# Designing a nanobody against spermidine N(1)-acetyltransferase

The target is spermidine N(1)-acetyltransferase from Actinomycetes: MMHDRRSLAPAAELPLETKRLRLRLHDADDAGWLHELYSRPDVARYLLDEPWTEDVTRDKLAERLARTGLDEDRGALALVIEHEGVAIGDVALWLTDHEHRQGEIGWVLDPAHGGRGLATEAVRAVLTLGFEHYTLHRVTAQMDARNSASAALARRVGFRLEAHHVQDWFSKGEWTDTLIYALLASEYVGAGRSAGTSGPLG

The starting nanobody, numbered sequentially along its chain: QVQLVEYGGGSVQAGGYLRLSCVASGSTFRIYLMGWYRQAPGKERELVASISSAGFTFYADSVKGRFTISRDNAKNTVYLQMNSLKPEDTAVYYCAASFNVLEGYKYWGQGTQVTVSS

The predicted pose of the binder on its target:
């Protein structure tokens, strides 16, 4: 029986490599850095979660270990963002509608590594995977409206703002607004693609 | 802000059936994961089954083959069909929901009692 792991569709080739980043699956040794990151109040400020305890971290890591691809048992992919061998955050892509190929993307980056385009680079790599490998039709991203860095990232990678829900979420003692961004496969510009630069007028 | 309301608990004889349902209301966020936890007296709360908005399921080993989870996304409703019930399934069953893979917090219903007698 011939078995070629690369011919099994639609297995993604992981880790993903970018100019500066390695995007890899989680492993059991990730608990320490995950807790250090997600337990910080400045990191959790615009997230839905309160700062993570060690117990929450353990539970969340267990879930991430199972999220290995959109074509796998959980319909979700959770990746560690590594820069120069150090984990600096994470990014995930998950199906919201399997039959009609819709997904959602989320990301968290250590603020100490912000302002350098690293989160943008990671999100672009995952969007490439979602649209080109998994053939998604549509990807959404949701965020607290006060999270201006994430909103700016969404716009930089080509997301279109679809909704601004005013005071629709009560979080950490206050009413907050939610932004919803979306990107269609037809709007996505992948690496190496050229705008229609030649050919006869039809 | 999300409210979860469970229905369908009750008492049955061993070998019987029950069907739980849970309706979620009050949120503009798409609920990623809905599921059922249970807590027997003197024990910790444990995950029984879950289902994502895309239909991916998980079952605890103790219920595989006996319980079936399903979901109606348009109604934000999750169902648990419990077949071949055993006395050790006796517990308060809680509906739970979460919003994304990286984070979010679980909303909990008030719970519904399931009692399985010998």

Every structure and outcome here reflects how a prediction model sees the interface, not a laboratory measurement.

## CDR3 and the neighboring loops

Q: What does S27V/R30S/A54S/G104W do to the starting template? In the target, S27 grazes W169, R30 touches T96, A54 meets L95 through D97, and G104's backbone hydrogen-bonds to D49.

A: Computed binding drops sharply, and no reliable pose emerges. Tryptophan may be too bulky for glycine's place.

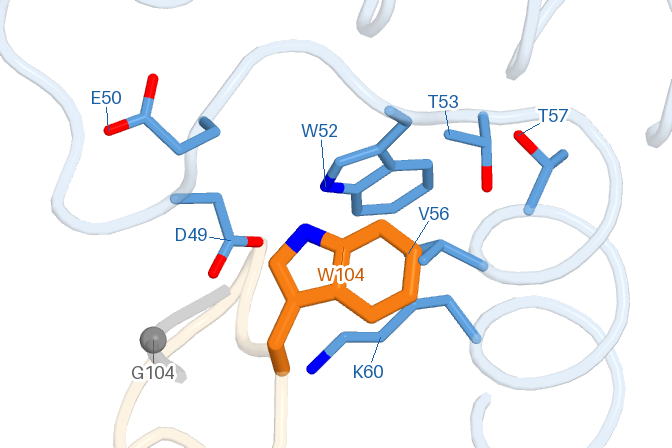
G104W laid onto the earlier pose near D49, W52 and K60, with the old side chain gray, the new one orange and target residues blue. Each close-up shows one of several predicted models, with close polar atoms joined by dashes; some don't hold up in repeat predictions, and the text doesn't count them.

Q: What about V101I/E103L? V101 rests on target R67, A92 and W94, while E103 contacts target L47 through D49, close to D49's negative charge.

A: This round is predicted to diminish binding. Leucine removes the charge conflict but also glutamate's hydrogen bonds to the target backbone, which may outweigh the relief.

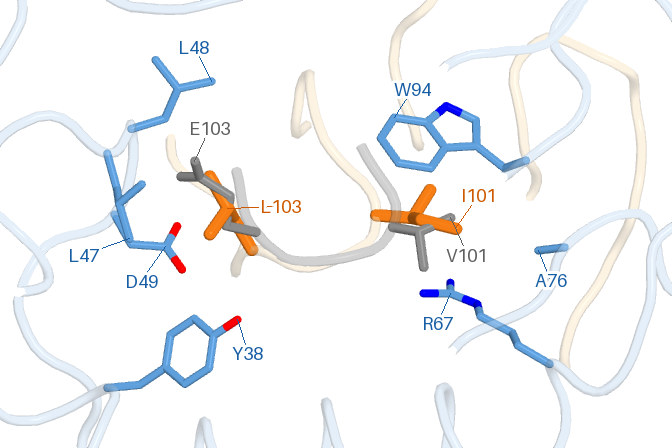
V101I/E103L with target L48, D49, R67 and W94.

Q: How does F56W/V101W/L102V/E103W fare? Besides changing V101 and E103, it replaces F56, against target D73 through G75, L95 and H98, and L102, against target A92, G106 and W107.

A: Computed binding falls steeply, with no dependable placement. The added tryptophans could crowd the interface.

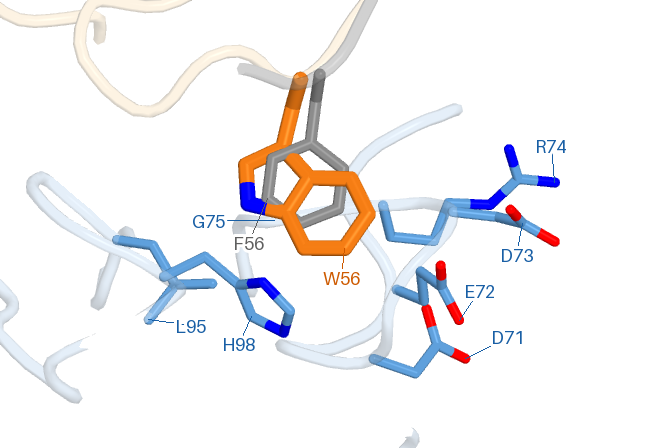
F56W with target D73, R74, L95 and H98.

Q: Does F29L/Y32L/F58N/G104I help? F29 lies on target Q142, W169 and T178, Y32 on W94, F58 brushes R74, and G104 bonds to D49.

A: It is predicted to diminish binding greatly, and the pose is uncertain. Aromatic contacts may be missed, or position 104 may again be overfilled.

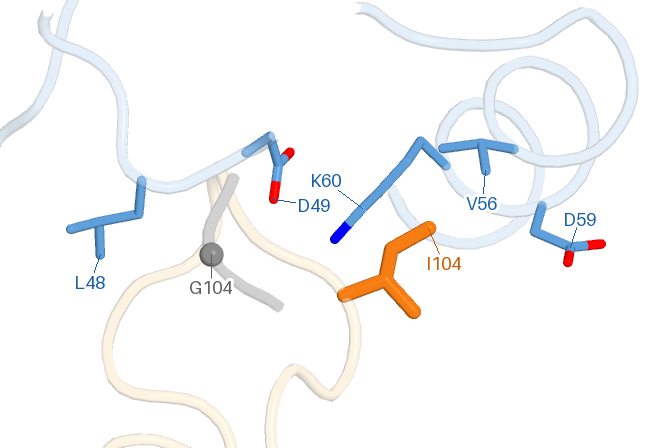
G104I laid onto the earlier pose near target D49 and K60.

Q: And F29S/R30N/N100M/E103Y? The old residues touch the target around W169, T96, W94 and D49, respectively.

A: Computed binding goes far down. Without a trustworthy pose, the cause stays unclear.

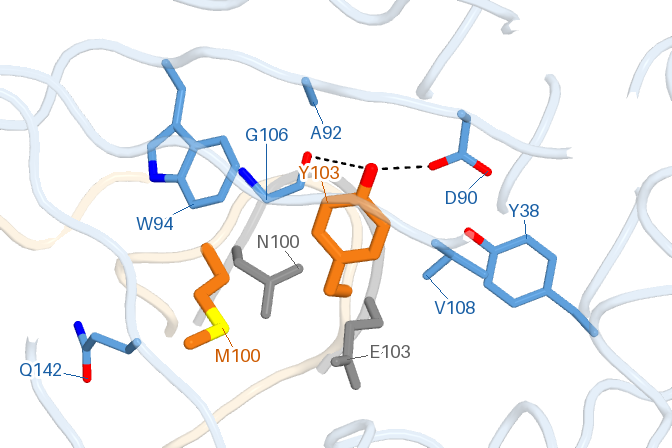
E103Y/N100M with target Y38, W94 and Q142.

Q: What happens with F29S/Y32P/F99T/E103S? F29 and F99 share target W169, F99 also meets L48, Y32 meets W94, and E103 sits by D49.

A: Computed binding goes down. The pose shifts, S29 loses steady contact, and S103 keeps only a backbone bond, to target K60. Removing so much aromatic surface together may loosen the fit.

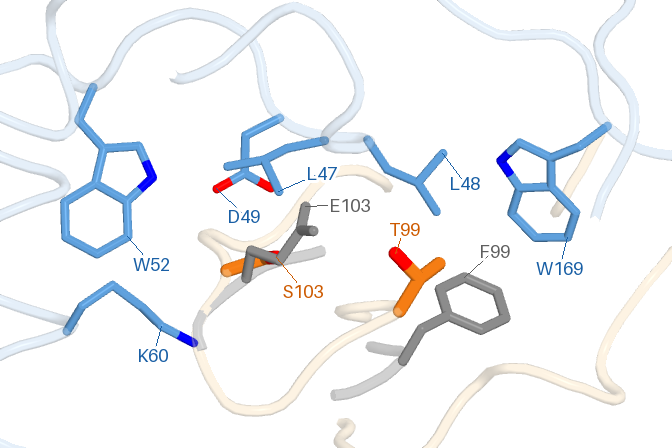
E103S/F99T with target L48, D49, K60 and W169.

Q: What does V101L/E103G/G104A/K106Q do? V101 lies on target R67, A92 and W94, E103 and G104 bond near D49, and K106 has no steady partner.

A: It is predicted to boost binding and becomes the template. The L101 and G103 backbones bond to target K60, A104 reaches W52, and Q106 hydrogen-bonds to D49. Replacing a nearby acid with a neutral bonding partner plausibly suits D49, though no substitution is isolated.

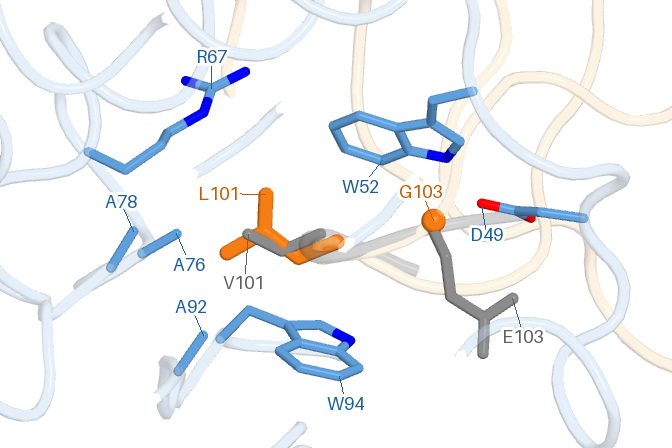
V101L/E103G with target D49, R67, A76 and W94.

Q: How about F99V/L101V/A104G/Q106K? In the target, F99 touches W169, L101 touches R67, A76 and W94, A104 meets W52, and Q106 bonds to D49.

A: Computed binding declines. These positions let go of target W169, R67, A76 and W52, and the 106 bond to D49 disappears. G103 remains, so it apparently cannot sustain the gain in this setting.

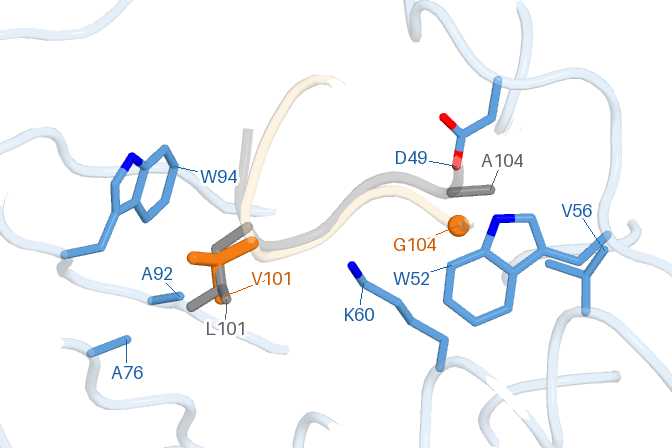
L101V/A104G with target D49, W52, A76 and W94.

## CDR2 and the target helix around E63

Q: What follows from S53Y/F56W/F58V/G103I? S53 grazes target T96, F56 covers the D73 loop, F58 lies on A62, E63 and A66, and G103 bonds to K60.

A: The round is predicted to diminish binding severely. W56 and I103 add contacts, while V58 retains only target A66. Lost helix coverage may matter more than the additions.

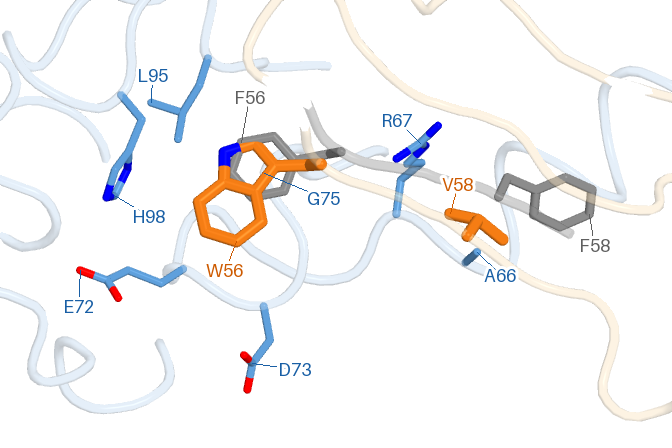
F56W/F58V with target A66, D73, L95 and H98.

Q: Is S50L/F56V favorable? S50 hydrogen-bonds to target E63, and F56 spans the D73 loop, L95 and H98.

A: Computed binding plunges. L50 touches target E63 without bonding, and V56 reaches only R74 and G75. Covering a carboxylate with a greasy side chain is probably costly, as is losing the ring.

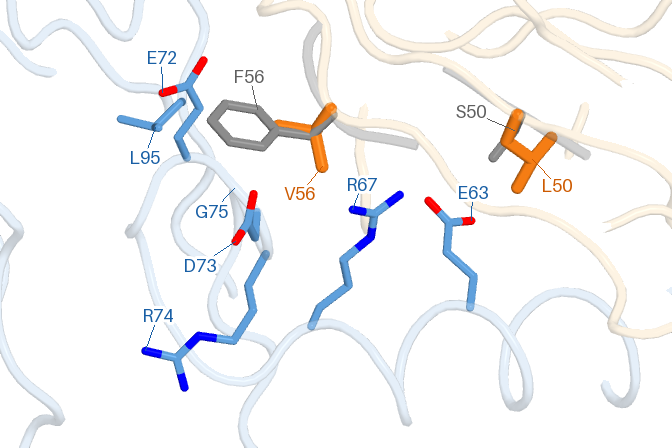
F56V/S50L with target E63, R74, G75 and L95.

Q: What about S50Y/G103W, where the old residues hydrogen-bond to target E63 and K60?

A: Computed binding goes down heavily, and no convincing pose remains. Either site may lack room for a ring.

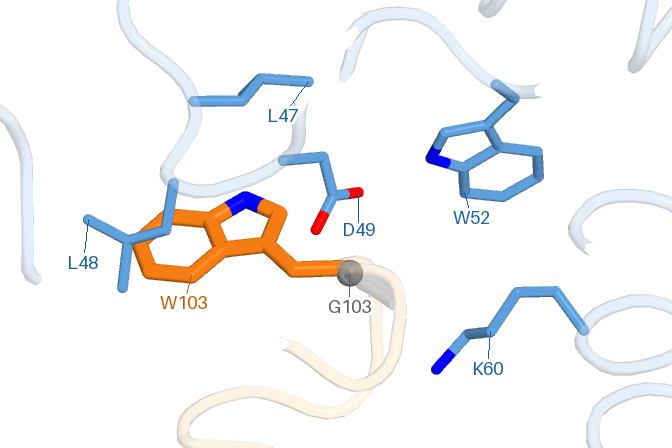
G103W with target L48, D49, W52 and K60.

## The contacts around W94 and E63

Q: How does Y32H/F99I/L101A/Y105R fare? Y32 and L101 share target W94, F99 touches W169, and Y105 rests on and bonds to E63.

A: It is predicted to diminish binding substantially. R105 forms a salt bridge with target E63 but approaches the positive R67, which could offset the benefit. I99 also leaves target W169, and A101 loses A76.

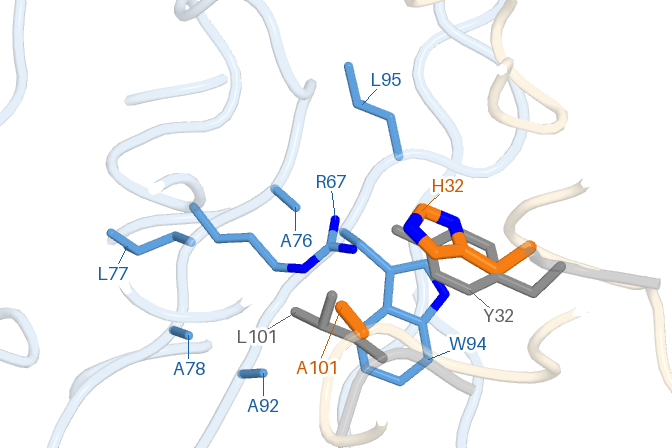
L101A/Y32H with target R67, A76 and W94.

Q: What does Y32G/F56L/F58P/L102I do? The old side chains meet target W94, the D73 loop, the E63 helix and the A92/G106/W107 patch, respectively.

A: Computed binding drops a long way. The pose moves, G32 loses contact, L56 and P58 only skim the target, and I102 misses W107. Stripping these rings likely removes too much support.

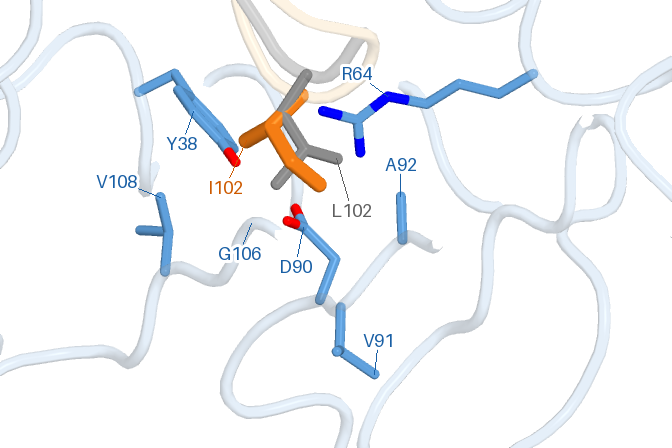
L102I with target R64, D90, A92 and G106.

Q: And N100S/Y105I? N100 touches target W94, and Y105 bonds to E63.

A: This pair is predicted to diminish binding markedly. S100 still touches target W94, but I105 has no steady partner and binder F58 loses A62 and E63. That suggests tyrosine helps secure the helix.

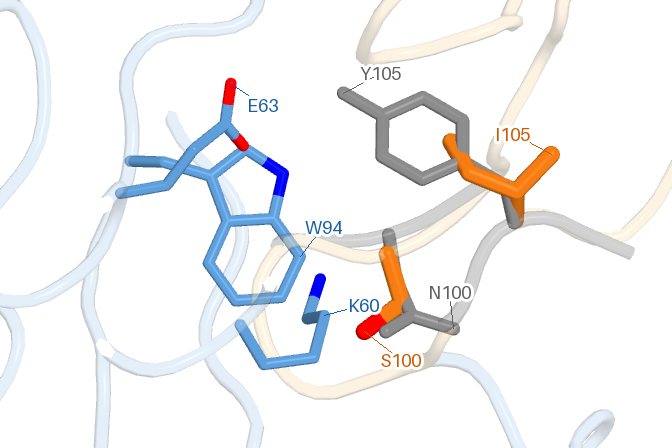
N100S/Y105I with target K60, E63 and W94.

Q: What comes of L102W/Y105K? L102 fits against target A92, G106 and W107, and Y105 against E63.

A: Computed binding is far lower, with no credible pose. Tryptophan may overfill leucine's site, and lysine may replace the tyrosine ring poorly.

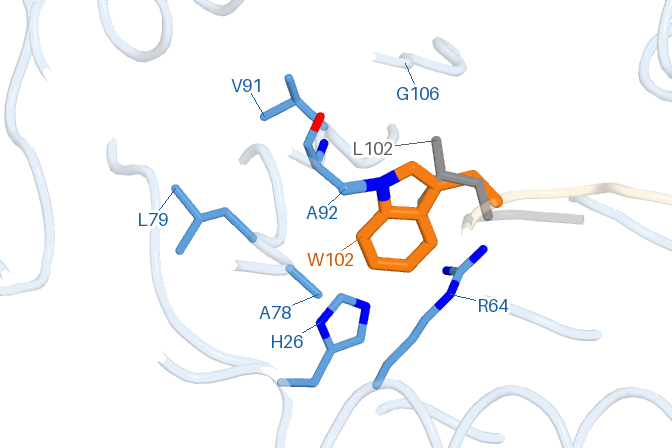
L102W with target R64, A92 and G106.

## CDR1 and the W169 patch

Q: What does F29S/S98A do? F29 touches target H165, D168 and W169, while S98 has no steady contact.

A: Computed binding goes up, making this the template. Neither new residue holds a contact, but binder S27 and R30 settle on target W169, and Q1 on F170. Removing the ring may let its neighbors approach. F29S also appears in earlier losing rounds, so context or S98A may matter.

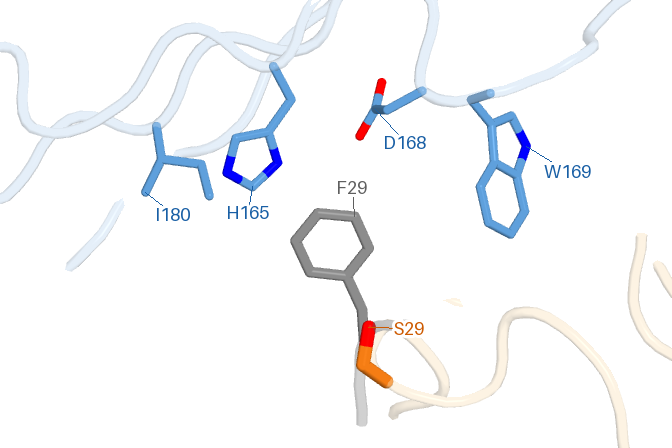
F29S with target H165, D168 and W169.

Q: How about Y32K/S52T/S53N/F99L? Y32 lies on target W94, S52 has no steady partner, S53 grazes T96, and F99 meets L48 and W169.

A: The round is predicted to boost binding and is carried forward. K32 forms a salt bridge with target E104, L99 keeps both L48 and W169, and T52 and N53 make no steady contact. The charge pairing is a plausible contributor, though not tested alone.

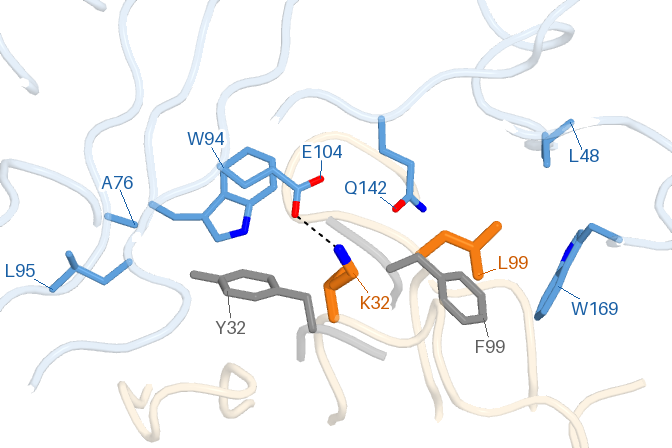
Y32K/F99L with target L48, W94, E104 and W169.

## The whole interface

The best design combines F29S/Y32K/S52T/S53N/S98A/F99L/V101L/E103G/G104A/K106Q. Its computed binding is far above the starting nanobody's, and its modelled interface is confident.

Its sequence: QVQLVEYGGGSVQAGGYLRLSCVASGSTSRIKLMGWYRQAPGKERELVASITNAGFTFYADSVKGRFTISRDNAKNTVYLQMNSLKPEDTAVYYCAAALNLLGAYQYWGQGTQVTVSS

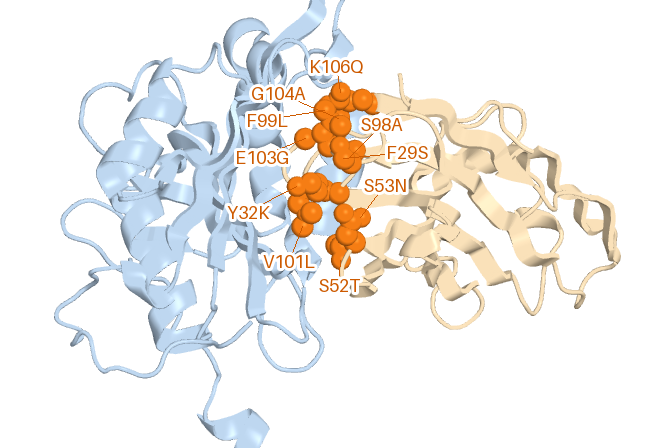
The final complex, with the target pale blue, the binder pale orange and side chains that differ from the start as orange spheres.

The predictions favor a CDR3 with leucines at 99, 101 and 102, covering target L48 and W169, R67 and W94, and the A92 patch. Next come small residues at 103 and 104, whose backbones bond to target K60 and D49, and a neutral hydrogen-bonding partner for D49 at 106.

They also favor binder F56 on the D73 loop, with F58, Y105 and a small, polar S50 around target E63. Lysine at 32 suits target E104, while the binder's N-terminus, S27, R30 and Y107 gather around target W169.

Most substitutions are tested in groups, so the cautions are inferences: avoid bulk at 50, 103 and 104, and avoid replacing F56, F58, L102 or Y105. Extra contacts alone do not ensure better predicted binding.